# Reshaping a minibinder against a CENP-V/GFA domain-containing protein

The surface covered by this binder was built from a helix late in the target's chain, the loop leading into it, and a neighboring patch of strands and loops. Much of it was nonpolar, with acidic and polar side chains around the edges. The target was a CENP-V/GFA domain-containing protein from Pseudomonadota, possibly one domain of it, and the binder was a three-helix protein of 65 residues.

Target sequence: MGFTGQCRCGRVHLQLRTETLAPLYACHCLDCQRWSGSAFALHMLCSAQAVDVSGDTLSYSHAHDGQISTQYACGTCFTRLFNETTAAPGMRVVRAGVLDGAERLTPMAHIWVARKQSWVSLPEGIAQWPQSPTPEAFASALSEQTLTSTPPPAALD

Starting binder: VSKSEEMKELFEEIKRLIEEHPKKGKGYSNQTYMMMYLGLFTAYQAGDEEAFMAQVDYIRKKLKK

In silico complex, binder last:
């Protein structure tokens, strides 16, 4: 009753024990493009307690805005799996693309679209900001997304 | 006052703190505030009291000074 995920080589596994949708957003900033090697990164914020990790990982820490972010990747194939930040202690930001069934996930918001690659089209009306939103604007978007999101019909079986 | 009501009151208090702190003209980037809110919100929604109180304490320490 949650997500499983793995690195490209299968040596590192994730088990997410969450019954509710965790916040999922896309960041188009240049750093996220570099970290992902892609047009953007998909971030799913989870409690660290809800994320079981097995297999050998490597880590890399960097500082930003008085906070420290630590990235974790498979020690063998270098697939980026999650990060932690001192701005949200006890939380893990999972790379949603490593989750089994990720194709059924839709980000509720897009940030840093000022750096969005031009070929990427966003759904009409989706919450988006040129850079990071103010916390007030972001909280409103999460509240609206929660009101319009219902569990998949399979969760009601 | 029940634990559920206490957690709800704390959530609203800390949410306001995060929303109001940037308006005082000092502090962090919007991304850092966004992460503070996400950490609080996620722990609150999960009903994880230990993680929630840790977020509350952390945010109070950072934003009330």
């Amino acid at each position: 009753m949650g997500f499983t995920g793995q690195c490209r080589c299968g040596r590192v596994h994730l088990q997410l024990r969450t019954e509710t949708l965790a916040p999922l957003y896309a960041c188009h900033c240049l750093d996220c493009q570099r970290w992902s090697g892609s047009a953007f990164a998909l971030h799913m914020l989870c409690s660290a307690q809800a994320v079981d990790v097995s297999g050998d990982t490597l880590s890399y820490s960097h500082a930003h805005d008085g906070q420290i972010s630590t990235q974790y990747a498979c020690g063998t194939c270098f697939t980026r799996l999650f990060n932690e930040t001192t701005a949200a202690p006890g939380m893990r930001v999972v790379r949603a693309g490593v989750l089994d069934g990720a194709e059924r996930l839709t980000p509720m918001a897009h940030i840093w679209v000022a750096r969005k690659q031009s070929w990427v089209s966003l759904p009409e009306g989706i919450a988006q900001w040129p850079q990071s939103p103010t916390p007030e604007a972001f909280a409103s978007a999460l509240s609206e997304q929660t009101l319009t999101s219902t569990p998949p019909p399979a969760a009601l079986d | 006052v029940s634990k559920s009501e206490e957690m709800k009151e704390l959530f609203e208090e800390i949410k306001r703190l995060i929303e109001e702190h940037p308006k005082k003209g000092k502090g962090y980037s919007n991304q850092t505030y966004m992460m503070m809110y996400l950490g609080l919100f996620t722990a609150y929604q999960a009903g994880d009291e230990e993680a929630f109180m840790a977020q509350v304490d952390y945010i109070r320490k950072k934003l009330k000074k």

Every structure and effect described here was computed, and none was measured.

At the start, the binder's helix 1 lay against target P135 and E136. Helix 2 ran across target Y25, L45, F138 and L142, and helix 3 met the target loop from T86 to P89. Each step applied one or more mutations to the best design so far.

## Step 1: T42V

The predicted interface after T42V was about as stable as before. In helix 2, the threonine had rested on target L45 and C46. Valine, similar in shape but lacking the hydroxyl, kept both and added P23 and M91. The extra nonpolar contact brought no clear benefit, and T42 stayed.

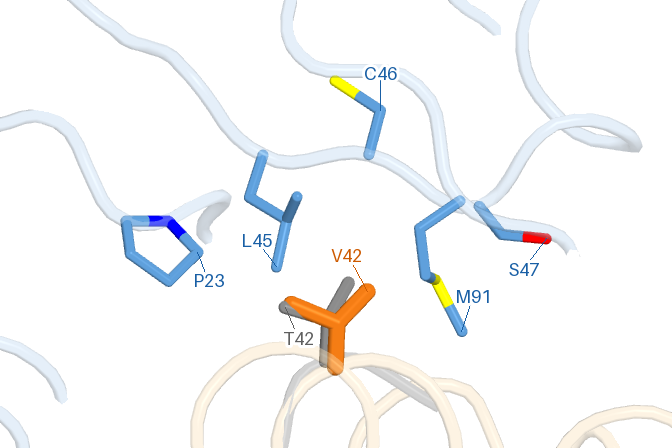
T42V beside target P23, L45, C46 and M91, with the old side chain in gray, the new one in orange and target residues in blue. Dashes in these pictures mark polar contacts in a single prediction; the text counts only contacts that most of the models share.

## Step 2: F41T

Placed in the best design so far, F41T shifted predicted binding unfavorably. The phenylalanine in helix 2 had lain against target P23 and L142, whereas threonine only grazed A139. A short, polar side chain probably could not cover these nonpolar residues, and F41 was retained.

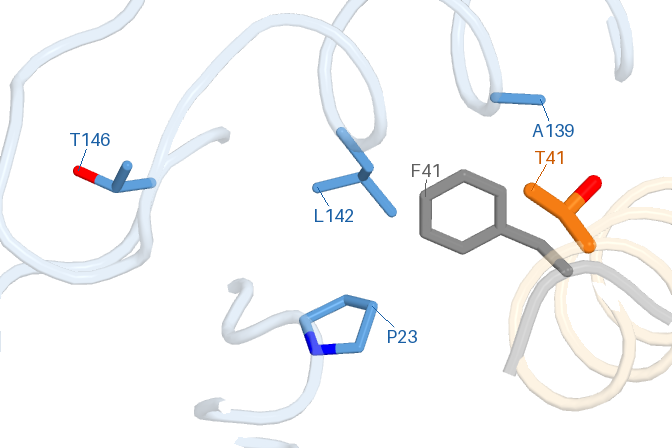
F41T with target P23, A139 and L142.

## Step 3: Y28F/Y33K

With Y28F/Y33K applied, modelled binding was reduced. The binder's loop residue Y28 had leaned on target D65, and Y33 in helix 2 on target P135. Both replacements made only glancing contact, and the salt bridge from binder K23 to target E136 disappeared. Lysine lacks a flat face to lay against proline, which may have mattered, but the two effects could not be separated. Neither mutation was kept.

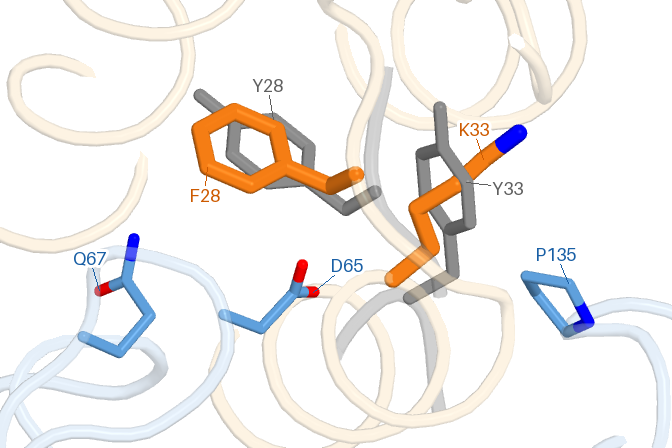
Y28F/Y33K near target D65, Q67 and P135.

## Step 4: Y37W

With Y37W introduced, the predicted affinity rose. The tyrosine in helix 2 had contacted target F138, A139 and L142, while tryptophan settled on P135 and A139. Binder M35 and L38 also reached target T85 and M91, respectively, although the K23 salt bridge was lost. The broader ring may have fitted the target helix better, but the contacts alone did not explain the gain. Y37W was carried forward.

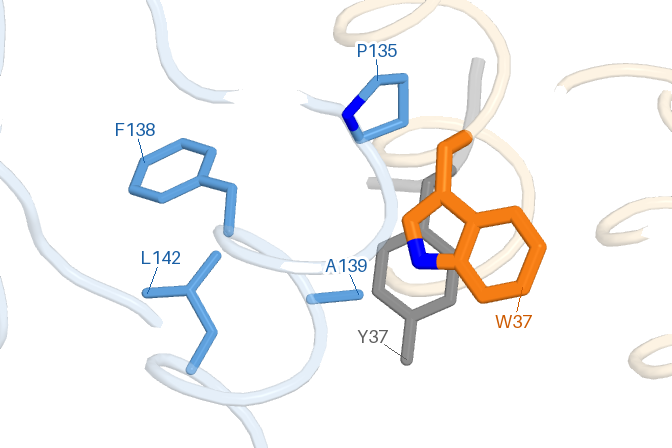
Y37W against target P135, F138, A139 and L142.

## Step 5: Q55M

The predicted consequence of Q55M was weaker binding. In helix 3, glutamine had touched target A88 and formed a hydrogen bond to the backbone of A87. Methionine contacted A88 and P89 but could not donate that bond. Its flexible nonpolar chain apparently offered too little in exchange, and the mutation was dropped.

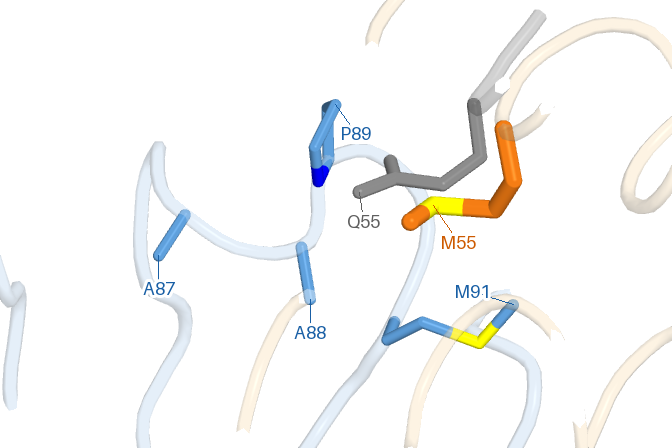
Q55M beside target A87, A88 and P89.

## Step 6: W37F/L38H/F41Y

The W37F/L38H/F41Y variant was computed to bind worse. All three sites lay in helix 2. F37 kept the tryptophan's partners, target P135 and A139, while H38 retained L45 and F138 but lost M91. Y41 gained a hydrogen bond to target S143 and left P23 and L142. Reduced nonpolar coverage may have outweighed the new bond, though no single mutation could be blamed. The set was discarded.

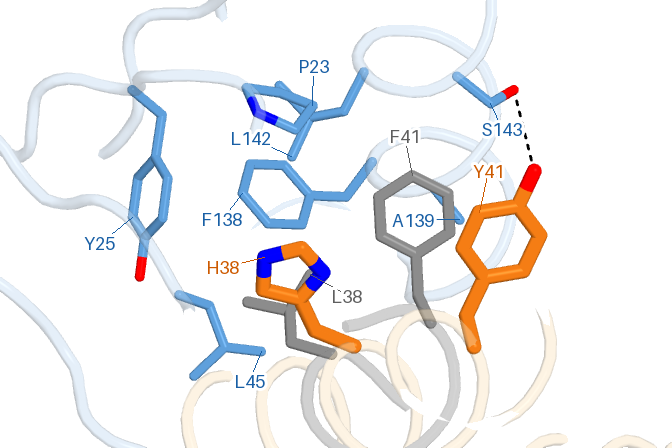
L38H and F41Y among target P23, L45, F138, L142 and S143.

## Step 7: E19F/Q31H/Q55F

The modelled interface after E19F/Q31H/Q55F was more stable. In helix 1, E19 had sat close to the like charge of target E136. Phenylalanine removed that pairing and spread over P135, E136 and A139, and binder K23 regained its salt bridge. In helix 2, H31 formed a hydrogen bond to target S132, which glutamine had only brushed. F55 gave up the backbone bond to target A87 and lay on A88 and P89.

Relief of charge repulsion was a reasonable explanation, as was the added bond or ring packing. All three mutations were carried forward, with their separate contributions unknown.

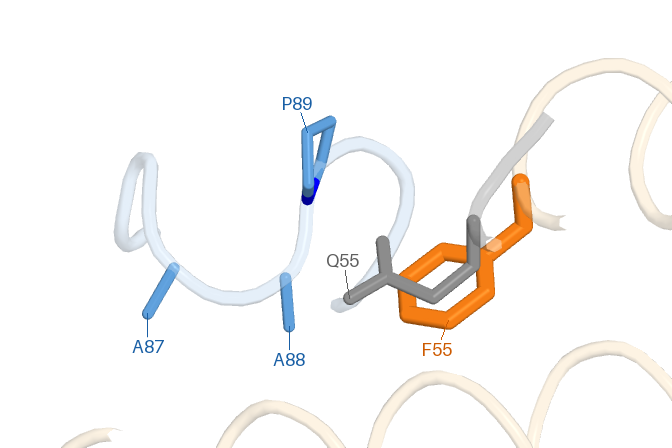
Q55F next to target A87, A88 and P89.

## Step 8: F19D/Y33V/M34Q

Adding F19D/Y33V/M34Q shifted predicted binding sharply for the worse, and no reliable bound arrangement emerged. Binder F19 and Y33 had both covered target P135, while M34 in helix 2 had nestled among Y25, I111, P133 and F138. The mutations restored an acid near target E136, removed aromatic rings and put an amide at a nonpolar site. Any of these could have hurt, and none was kept.

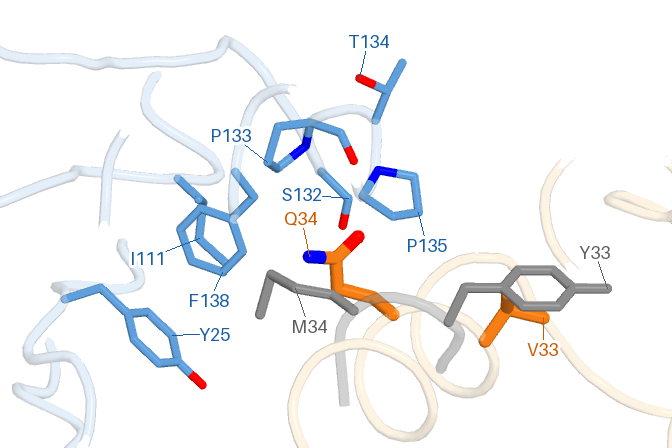
M34Q and Y33V with target Y25, I111, P133, P135 and F138.

## Step 9: F19I/T42V/F55Q

With F19I/T42V/F55Q applied, binding was predicted to decline. I19 touched only target E136, giving up P135 and A139. V42 again met P23, L45, C46 and M91, and Q55 traded packing on A88 and P89 for M91 and a hydrogen bond to the P89 backbone. Since T42V alone had been neutral, losing one or both aromatic rings was the likelier cause. The design stayed unchanged.

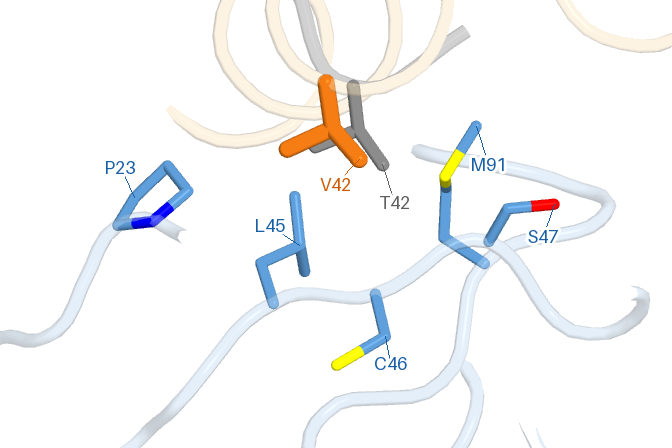
T42V among target P23, L45, C46, S47 and M91.

## Step 10: M34Q

With M34Q introduced alone, the predicted affinity fell steeply, and the binder again had no dependable position on the target. Glutamine is close to methionine in size, but its amide needs hydrogen-bond partners that the side chains of target I111, P133 and F138 could not offer. Burying it there was probably costly. This mutation could have accounted for step 8 by itself, and M34 stayed.

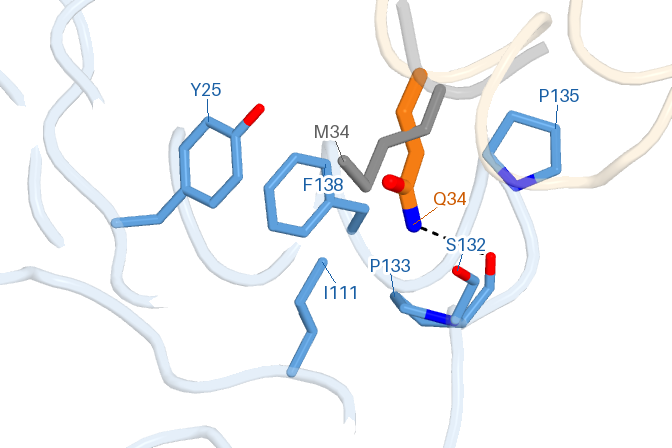
M34Q surrounded by target Y25, I111, P133 and F138.

## Step 11: K23S/H31Y

For K23S/H31Y, the predicted result was poorer binding. Serine in helix 1 could not replace the lysine's salt bridge to target E136 and made no lasting contact. Y31 lost the histidine's hydrogen bond to target S132 and merely skimmed that residue and Y25. Either polar loss could have been responsible, and both mutations were set aside.

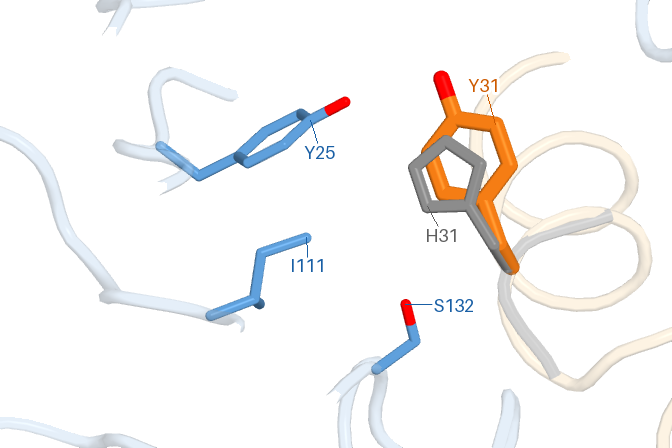
H31Y near target Y25, I111 and S132.

## Step 12: N30L/D48R

The N30L/D48R variant bound worse in the model. Near the start of helix 2, asparagine had lain along target S132, P133 and T134. Leucine kept only T134, and neighboring H31 lost its hold on S132. Binder loop position 48 hardly met target Q49 with either charge. The contacts therefore pointed toward N30L, without isolating it, and neither mutation was kept.

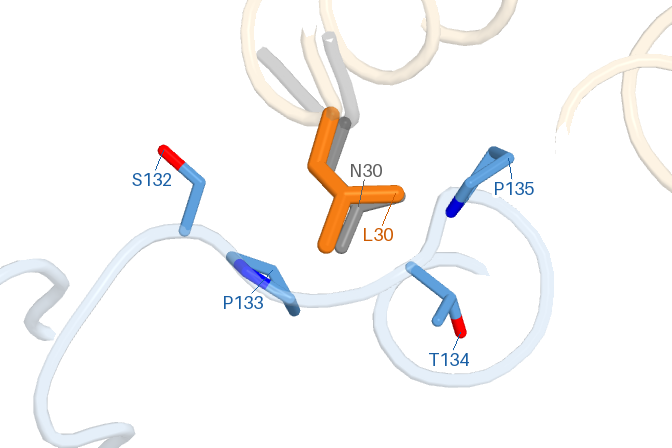
N30L along target S132, P133, T134 and P135.

## Step 13: P22H/L38H

After P22H/L38H, the predicted interface was more stable. In helix 1, H22 kept the proline's contact with target P135 and added T134. H38 held on to target L45 and F138 while exchanging P23 and M91 for Y25 and L142. Binder W37 also reached F138 and L142.

Histidine's flat ring may have suited these aromatic neighbors. However, L38H had also been part of the weaker variant in step 6, so the gain could have come from H22 or depended on the surrounding residues. Both mutations were carried forward.

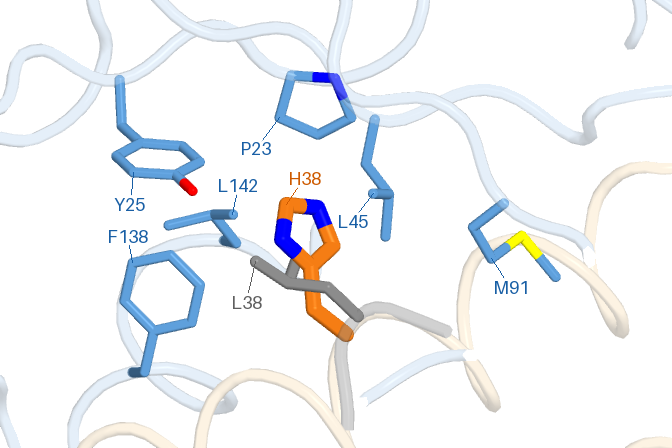
L38H among target Y25, L45, F138 and L142.

## Step 14: E12L/Y58F

Placed in the best design so far, E12L/Y58F left predicted binding about where it was. Position 12 in helix 1 had no persistent target contact before or after. In helix 3, F58 lost the tyrosine's hydrogen bonds to the backbone of target T86 and A87 but still lay on A87 and P89. This suggested that the hydroxyl contributed little. The pair was not adopted.

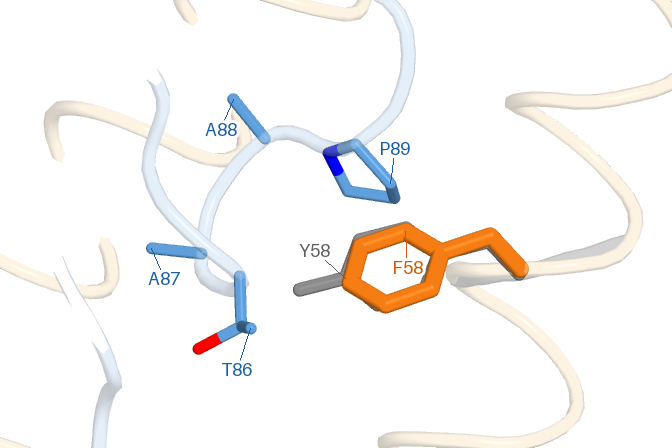
Y58F beside target T86, A87 and P89.

## Step 15: H22V

With H22V applied, modelled binding was greatly reduced. Valine still touched target P135 but lost T134, perhaps because it was too short. The original proline had also contacted only P135, so that loss did not fully explain such a large drop. H22 was retained.

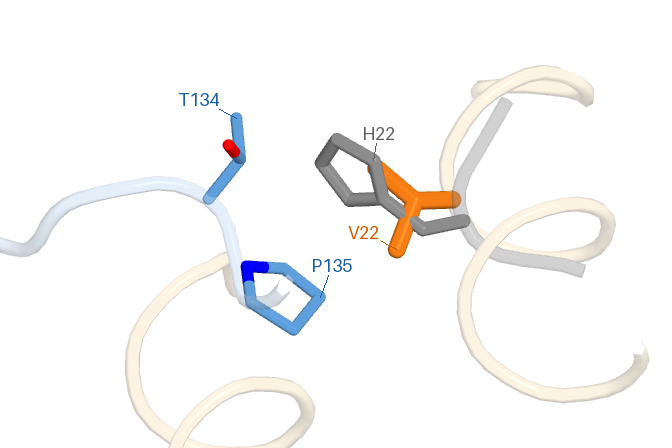
H22V next to target T134 and P135.

## Step 16: N30Y/H31K/H38V

With N30Y/H31K/H38V introduced, the predicted affinity dropped severely, and no trustworthy complex was obtained. Binder N30 and H31 had held the target loop around S132, and H38 had lain among Y25, L45, F138 and L142. Tyrosine might have crowded the loop, lysine lost the hydrogen bond, or valine left a gap. The causes could not be separated, and the set was rejected.

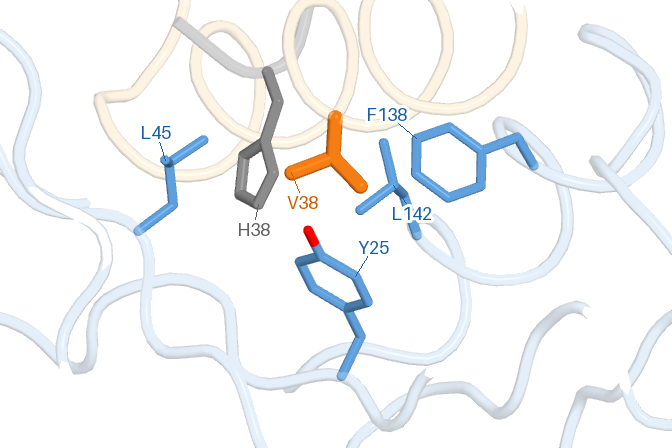
H38V with target Y25, L45, F138 and L142.

## The resulting design

The best design overall came from step 13 and carried E19F/P22H/Q31H/Y37W/L38H/Q55F. It was predicted to bind far better than the starting design, with a confidently modelled interface.

Final binder: VSKSEEMKELFEEIKRLIFEHHKKGKGYSNHTYMMMWHGLFTAYQAGDEEAFMAFVDYIRKKLKK

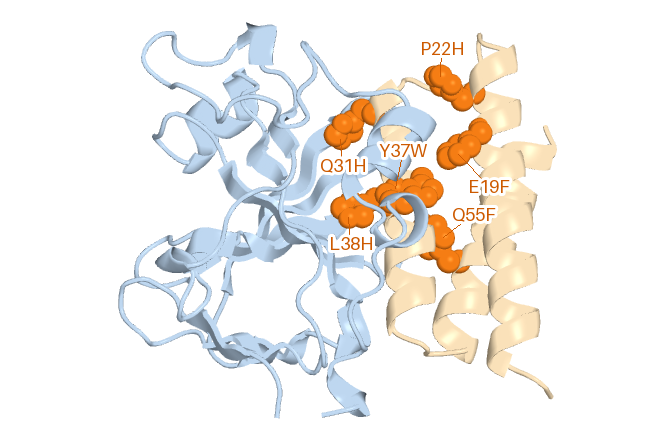
The whole final complex, with the target in pale blue, the binder in pale orange and side chains that differ from the start as orange spheres.

## What the predictions favored for this target

The predictions favored nonpolar and aromatic coverage of the target's P133 to L142 stretch and the adjacent strands. Single mutations gave the clearest evidence: methionine over glutamine at binder position 34, histidine over valine at 22, tryptophan over tyrosine at 37, and phenylalanine over threonine at 41.

Support for the other positions came from combined mutations and was less certain. Favored designs had aromatic rings at binder 19 and 33 against target P135, histidine at 38 beside target Y25 and F138, and phenylalanine at 55 on target A88. At the polar edge, they kept binder N30 and H31 by target S132, and K23, which paired with target E136 in some models. Threonine and valine served about equally at 42, and the ring at 58 appeared not to need its hydroxyl.

The changes to avoid were a polar amide at 34, small side chains at 22 or 41, methionine in place of glutamine at 55, and probably an acid at 19 facing target E136.